# Nanobody mutations against a Nocardia anti-sigma factor antagonist

The target is an anti-sigma factor antagonist from Nocardia.

Target sequence: MSGERVSPLLRTEQRTEGSAVVVTVAGEVDMNSAPELQSALDRALQGEPTAVVLDMTEVGFLGSAGLSVLLATSQSTATGGLRVVASPAVRRPIEVTALDALLPLFPTVADALAAPEQTTSA

Starting nanobody, numbered sequentially along the chain: EVQLVESGGGLVQPGGSLTLSCAASGFTFIYSVMAWYRQAPGKKRELVAAILIEILTRYMDSVKGRFTISRDNAKNSVYLQMNSLRAEDTAVYYCARAEDYFGPADSWGQGTLVTVSS

Structure prediction before any mutation:
């Protein structure tokens, strides 16, 4: 599988930053493109990184299908394992649904990479 | 083809409980907003509850604390648990699908009648 997959609505790229993976997403996330976003996140998680930083600063629309992908991914990872850097178009649906407690938003990729890891002691 | 099939309606006394079920097919269930609407005689159809994924839910004010919407993604099913039923809850209840969490329903079931009466 290539490191980039282009669709009419969505483009994704991935890179490793230390033990984390940065997934960069551009375009629109709706019912048609949500499977591509899900696939990109699944690939990022295969290496069991300490965190996945999802850079959505170039996303112009996040529909409910996209929101369900983010929430499902957050639920399937350890606390702090999915970190989101949001455009206004991504931030607004998360804030109006009061999901920012479940989907921590970071101002920049650098901030998301620097965030403390959640320790998983018993 | 989108299909939504409700079940579980019936006659119940005030203060009683009832569980509605809706089996869904013909669309990608996990990406969809699911909802319950109701329509009492002579009234407009109104949103009762909506759910995206298992954890994002919202309710009309008059049912908060009494009704619970839930979903089972493995069974492509959505449920409405109705407790502490009142005469005002008497209506035809419809399972619905929407593309957007705050948007209108775009698909409907045939409805199931709930009657709350002494």

Every structure and binding outcome here comes from computation rather than measurement.

## Round 1: I55V

Binder Ile55, in CDR2, rests against target Gln75. What verdict would you give I55V for binding?

Result: Unfavourable; predicted binding goes down. Valine only grazes Gln75, while the backbone of binder Ile30 gains a hydrogen bond to target Ser68. In this setting, the lost packing may outweigh the new bond. The starting design remains the reference, meaning the best design so far.

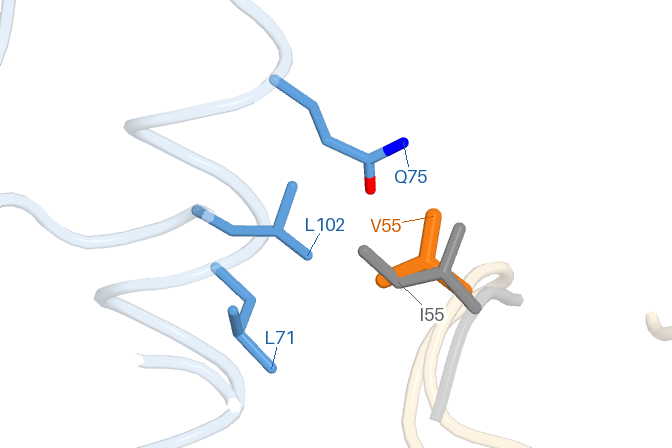
I55V with target Leu71, Gln75 and Leu102, showing the old side chain in gray, the new one in orange and target residues in blue. Dashes in these pictures mark polar contacts in a single prediction; the description keeps to bonds found in a majority of the models.

## Round 2: Y101T

Binder Tyr101, in CDR3, lies against target Thr97 and hydrogen-bonds through its backbone to target Ser64. Does Y101T make a better or a worse binder?

Result: A far worse binder is predicted, with no reliable placement on the target. Threonine has the same backbone groups, so the likely loss is the ring, which may provide packing and help position the loop.

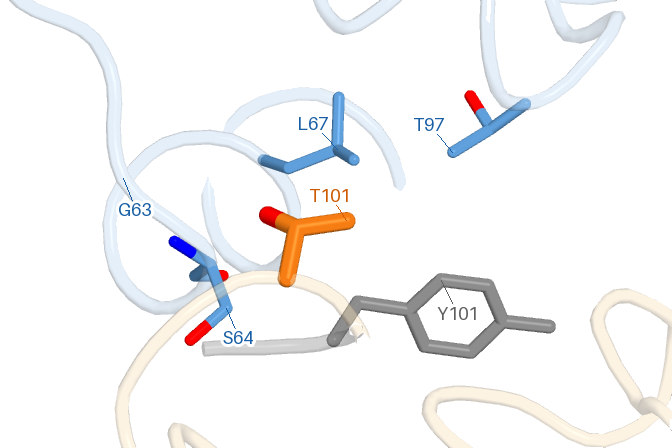
Y101T with target Gly63, Ser64, Leu67 and Thr97.

## Round 3: D100Y

Binder Asp100, in CDR3, just brushes target Ser64. What does D100Y do to the strength of the complex?

Result: It is predicted to weaken it greatly, and no dependable binding arrangement emerges. Removing the negative charge or adding a bulky ring could be responsible, but the contacts cannot tell us which.

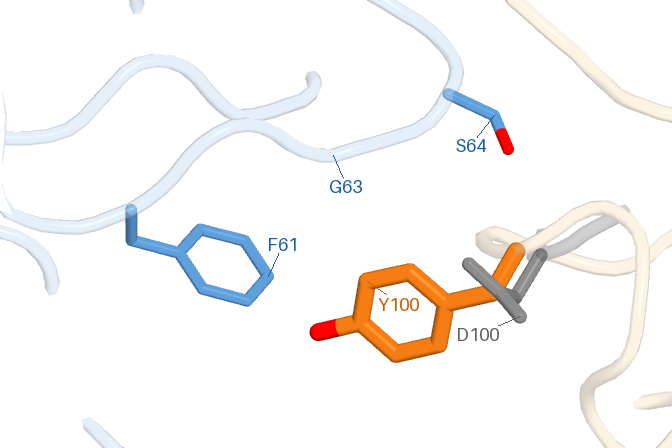
D100Y with target Phe61, Gly63 and Ser64.

## Round 4: L52V

Binder Leu52, in CDR2, sits against Ser64, Leu67 and Ser68 on a target helix. Would L52V hurt how this binder sticks?

Result: Yes, it is predicted to hurt badly, leaving the binder's position uncertain. Valine is shorter and branches closer to the backbone, so it probably cannot cover the helix as leucine does.

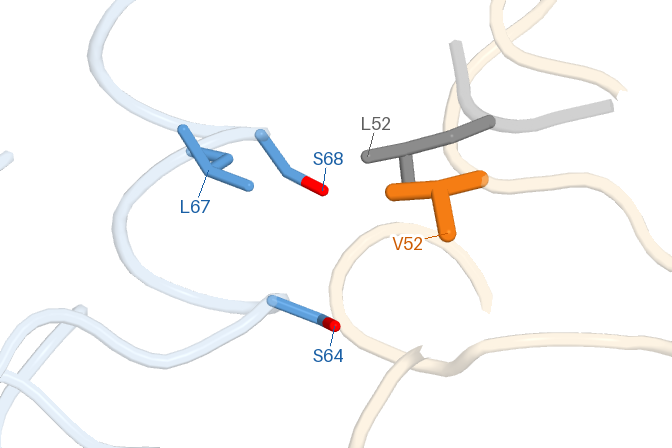
L52V with target Ser64, Leu67 and Ser68.

## Round 5: Y31M

Binder Tyr31, in CDR1, covers a nonpolar patch of target Ala34, Pro35, Ala65 and Val69. Would leaving Y31M off the panel mean missing a better binder?

Result: No; predicted binding declines sharply, and the complex cannot be modelled with confidence. Methionine is hydrophobic, but its flexible chain may be a poor substitute for a broad, flat ring over these small residues.

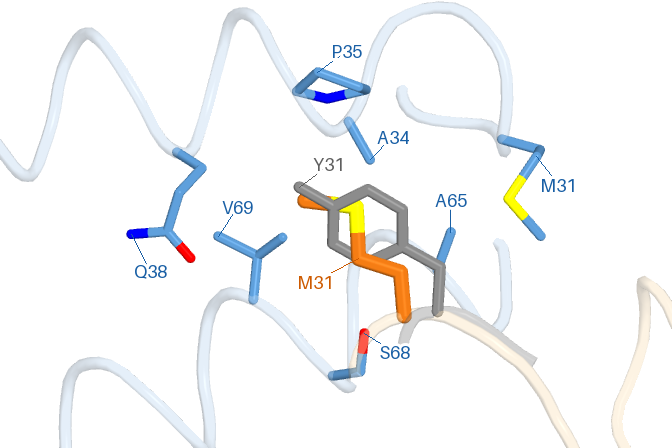
Y31M with nearby target residues, including Ala34, Pro35, Ala65 and Val69.

## Round 6: I53S

Binder Ile53, in CDR2, leans on Leu71 in a target helix. Suppose someone swaps in I53S: is that an upgrade for binding?

Result: Yes, a predicted upgrade. Serine hardly reaches Leu71, and the backbone of binder Ile30 gains a hydrogen bond to target Ser68. Less bulk may let the binder settle more comfortably. The bond alone is an incomplete explanation, since it also appears in round 1. I53S is carried forward into the reference.

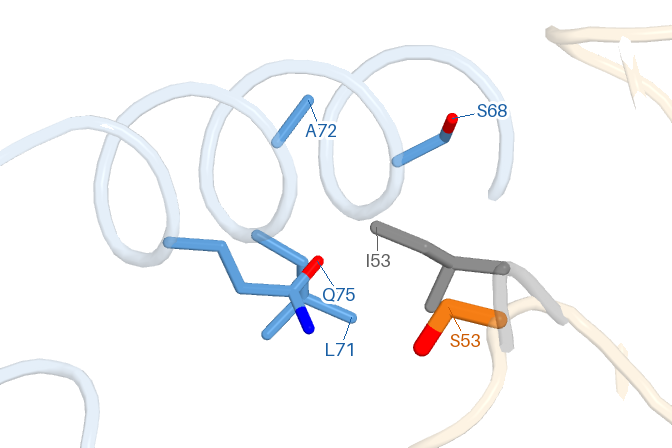
I53S with target Ser68, Leu71, Ala72 and Gln75.

## Round 7: Y31V

In the new reference, binder Tyr31 still covers target Ala34, Pro35, Ala65 and Val69. What is your verdict on Y31V?

Result: Very unfavourable; computed binding falls steeply, without a trustworthy model of the complex. Valine is probably too small to span the patch. Together with methionine, it suggests that hydrophobicity alone is insufficient here.

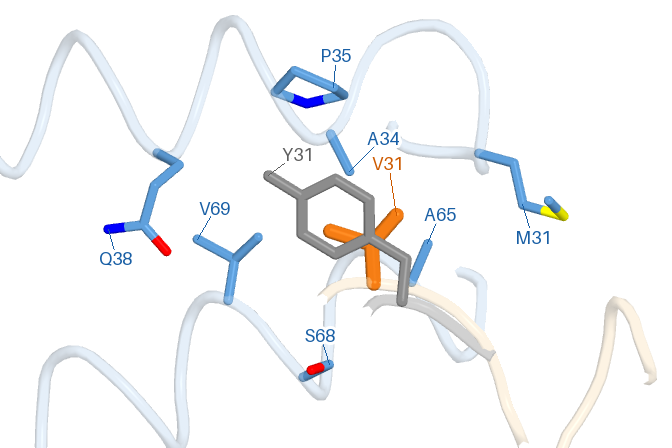
Y31V with nearby target residues, including Ala34, Pro35, Ala65 and Val69.

## Round 8: D100S

Binder Asp100 makes only glancing contact with target Ser64. Would you judge that D100S gives a better or a worse binder?

Result: A much worse binder, by prediction. Serine skims Ser64 just as aspartate does, so the contacts do not explain the drop. Both a small and a large uncharged replacement fare poorly, which suggests that the acidic group matters.

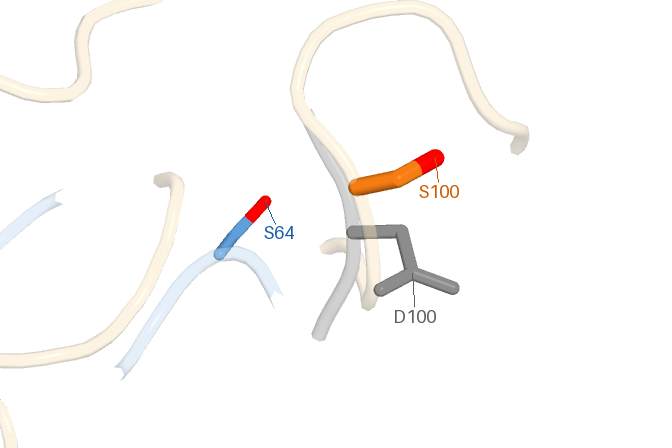
D100S with target Ser64.

## Round 9: L56I

Binder Leu56, in CDR2, nestles against target Leu71, Thr97 and Leu99. How does L56I affect the strength of the complex?

Result: It greatly weakens the modelled complex. Isoleucine keeps Thr97 and Leu99 but loses Leu71. Binder Leu52 also loses its packing against target Ser68, as does binder Phe102 against target Thr97. New contacts from binder Ile55 to target Leu71 and binder Glu99 to target Met31 do not compensate. Moving the side chain's branch point appears to disturb the fit well beyond one residue.

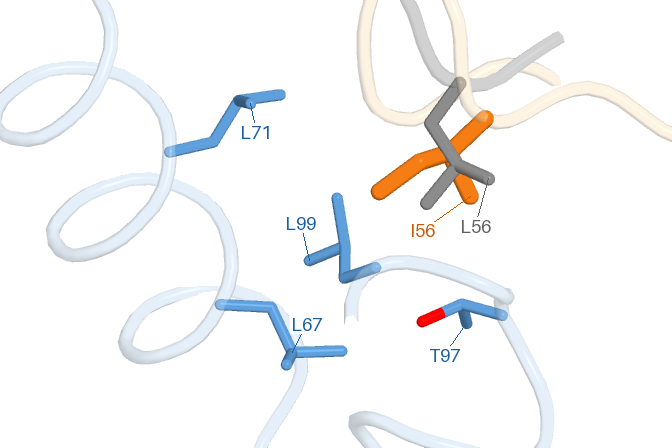
L56I with target Leu67, Leu71, Thr97 and Leu99.

## Round 10: Y101F

Binder Tyr101 contacts target Thr97 and makes a backbone hydrogen bond to target Ser64. Would Y101F hurt the binder's hold?

Result: Yes, it is predicted to hurt. Phenylalanine preserves the backbone bond but loses the packing against Thr97. The penalty is smaller than with threonine, suggesting that the ring does much of the work and tyrosine's hydroxyl adds something further.

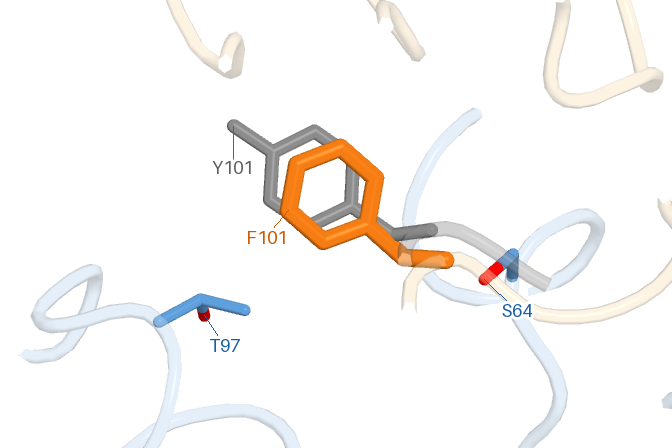
Y101F with target Ser64 and Thr97.

## Round 11: Y31F

Binder Tyr31 lies across target Ala34, Pro35, Ala65 and Val69. If Y31F were left off the panel, would we miss a better binder?

Result: No, it is expected to bind about the same. Phenylalanine meets the same target residues, so the ring, which methionine and valine lack, seems to matter more than the hydroxyl. The reference keeps tyrosine.

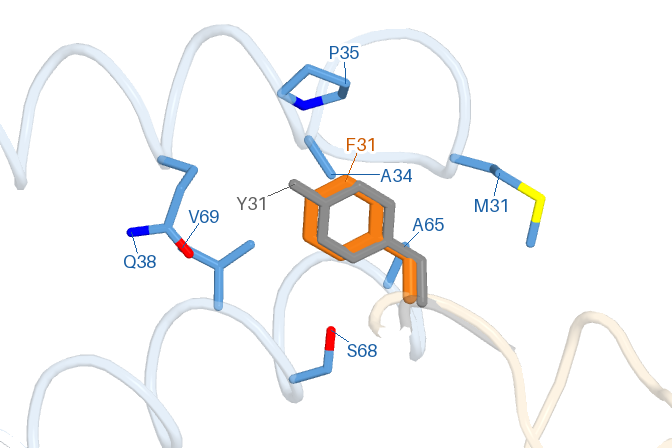
Y31F with nearby target residues, including Ala34, Pro35, Ala65 and Val69.

## Round 12: L52P

Binder Leu52 presses against target Ser64, Leu67 and Ser68. Suppose L52P goes in: is that an upgrade?

Result: No, a large predicted downgrade, with no convincing placement of the binder. Like valine, proline lacks leucine's reach. It also restricts the backbone and removes an amide hydrogen, which could distort CDR2.

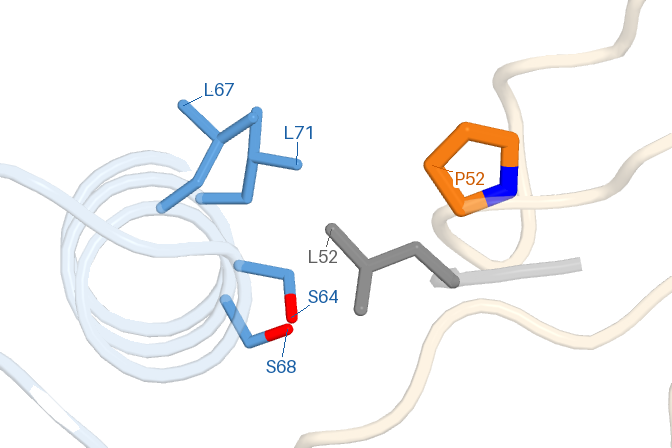
L52P with target Ser64, Leu67, Ser68 and Leu71.

## Round 13: I30R

Binder Ile30, in CDR1, hydrogen-bonds through its backbone to target Ser68. What verdict would you give I30R?

Result: Neutral; predicted binding is essentially flat. The hydrogen bond disappears, leaving only marginal contact with Ser68. Tolerance of such a different residue suggests that neither the isoleucine side chain nor this bond is essential. The reference keeps Ile30.

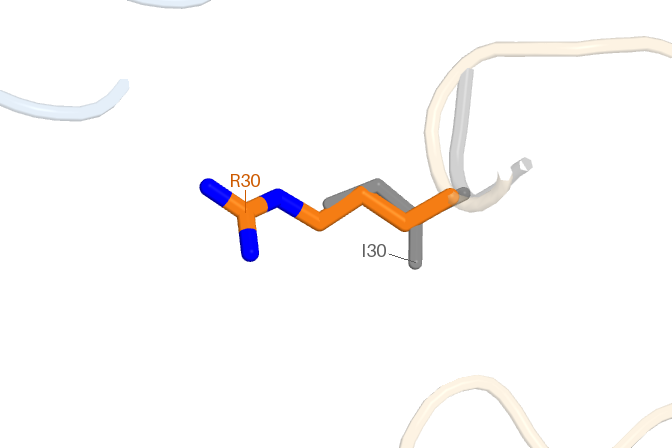
I30R, with no target residue close enough to be drawn.

## Round 14: I55V

With Ser53 now in the binder, its Ile55 rests against target Gln75 and Leu102. Does I55V turn this reference into a better or a worse binder?

Result: A better binder is predicted. Valine keeps Leu102 and trades Gln75 for target Leu71, while binder Tyr101 loses its packing against target Thr97. The same mutation lowers predicted binding in round 1, and the two backgrounds differ only by I53S. The smaller serine plausibly leaves room for valine to meet Leu71, a well-matched hydrophobic partner. The reference now carries I53S and I55V.

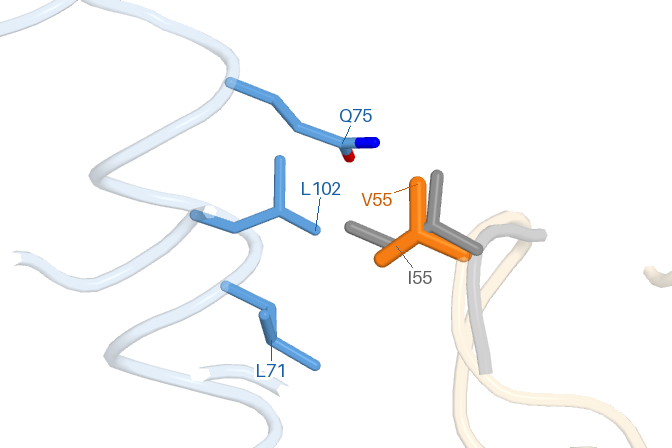
I55V with target Leu71, Gln75 and Leu102.

## Round 15: V33Y

Binder Val33, in CDR1, has only faint contact with target Ser64. What does V33Y do to the strength of the complex?

Result: It is predicted to weaken it severely, and the binding geometry becomes uncertain. Binder Leu52 and Tyr101 already gather around Ser64, so another large ring may overcrowd the area.

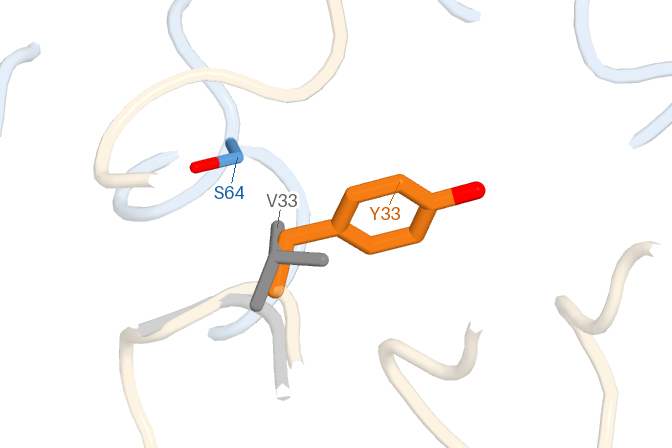
V33Y with target Ser64.

## Round 16: D100E

Binder Asp100 still only brushes target Ser64. Would D100E hurt how this binder sticks?

Result: No, it is predicted to help. Glutamate lies against target Gly63 and hydrogen-bonds to both the backbone and the side chain of Ser64. It retains the charge that tyrosine and serine remove, and its extra methylene probably brings the carboxylate within bonding distance. Ser64 sits where a loop enters a helix, a place where exposed backbone amides often suit an acidic group. D100E joins the reference.

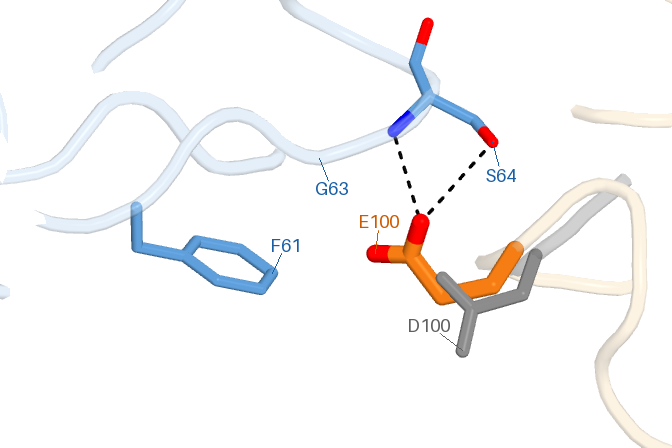
D100E with target Phe61, Gly63 and Ser64.

## Round 17: V55G

Binder Val55 contacts target Leu71 and Leu102. Would leaving V55G off the panel mean missing a better binder?

Result: No; computed binding declines steeply, and the binder has no reliable position on the target. Glycine offers no side chain to the leucines and may also make CDR2 too flexible. The reference keeps Val55.

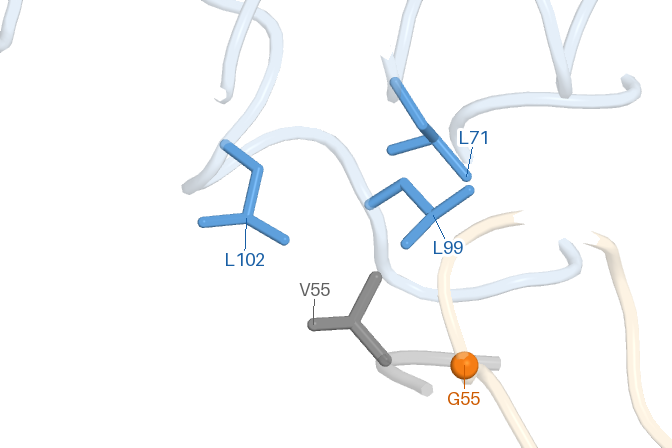
V55G, laid onto the reference's pose, with target Leu71, Leu99 and Leu102.

## The final design

The best design overall is the reference from round 16, carrying I53S, I55V and D100E. It is predicted to bind far better than the starting nanobody, and its interface is modelled with confidence.

Final sequence: EVQLVESGGGLVQPGGSLTLSCAASGFTFIYSVMAWYRQAPGKKRELVAAILSEVLTRYMDSVKGRFTISRDNAKNSVYLQMNSLRAEDTAVYYCARAEEYFGPADSWGQGTLVTVSS

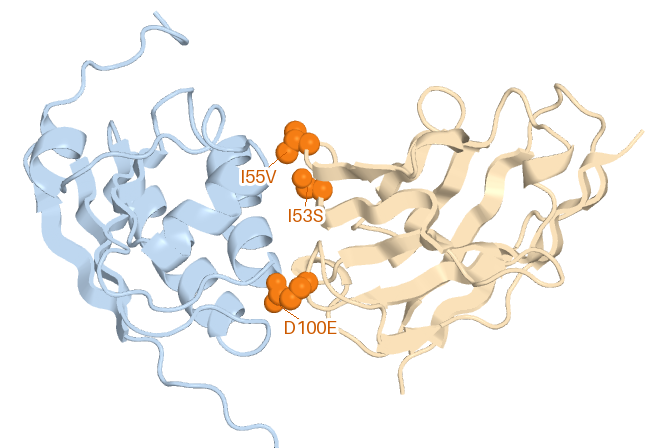
The whole final complex, with the target in pale blue, the binder in pale orange and the side chains changed by I53S, I55V and D100E as orange spheres.

## What this target wants from a binder

The predictions favour a binder that covers the target's helical surface from Ser64 to Leu71 and the nonpolar patches beside it, with hydrogen bonds concentrated at Ser64.

In CDR1, they favour an aromatic ring at position 31 over target Ala34, Pro35, Ala65 and Val69. Tyrosine and phenylalanine both serve, whereas methionine and valine do not. Binder position 30 tolerates arginine, but position 33 does much better with compact valine than with tyrosine.

In CDR2, side-chain shape appears decisive. Leucine is favoured at 52, against target Ser64, Leu67 and Ser68, and at 56, against target Thr97. Valine or proline at 52 and isoleucine at 56 all carry large predicted penalties. A small serine at 53 pairs well with valine at 55, which meets target Leu71 and Leu102. That valine helps only after I53S, so a rejected mutation can deserve another try once a neighbour changes. Trimming it to glycine is strongly disfavoured.

In CDR3, the predictions favour an acid at 100, preferably glutamate, which is long enough to hydrogen-bond to target Ser64; serine and tyrosine are the replacements to avoid. At 101, whose backbone also bonds to Ser64, tyrosine is preferred to phenylalanine and strongly preferred to threonine. Binder Glu99 and Phe102 complete the modelled interface against target Met31 and Thr97 respectively, but their preferences remain untested.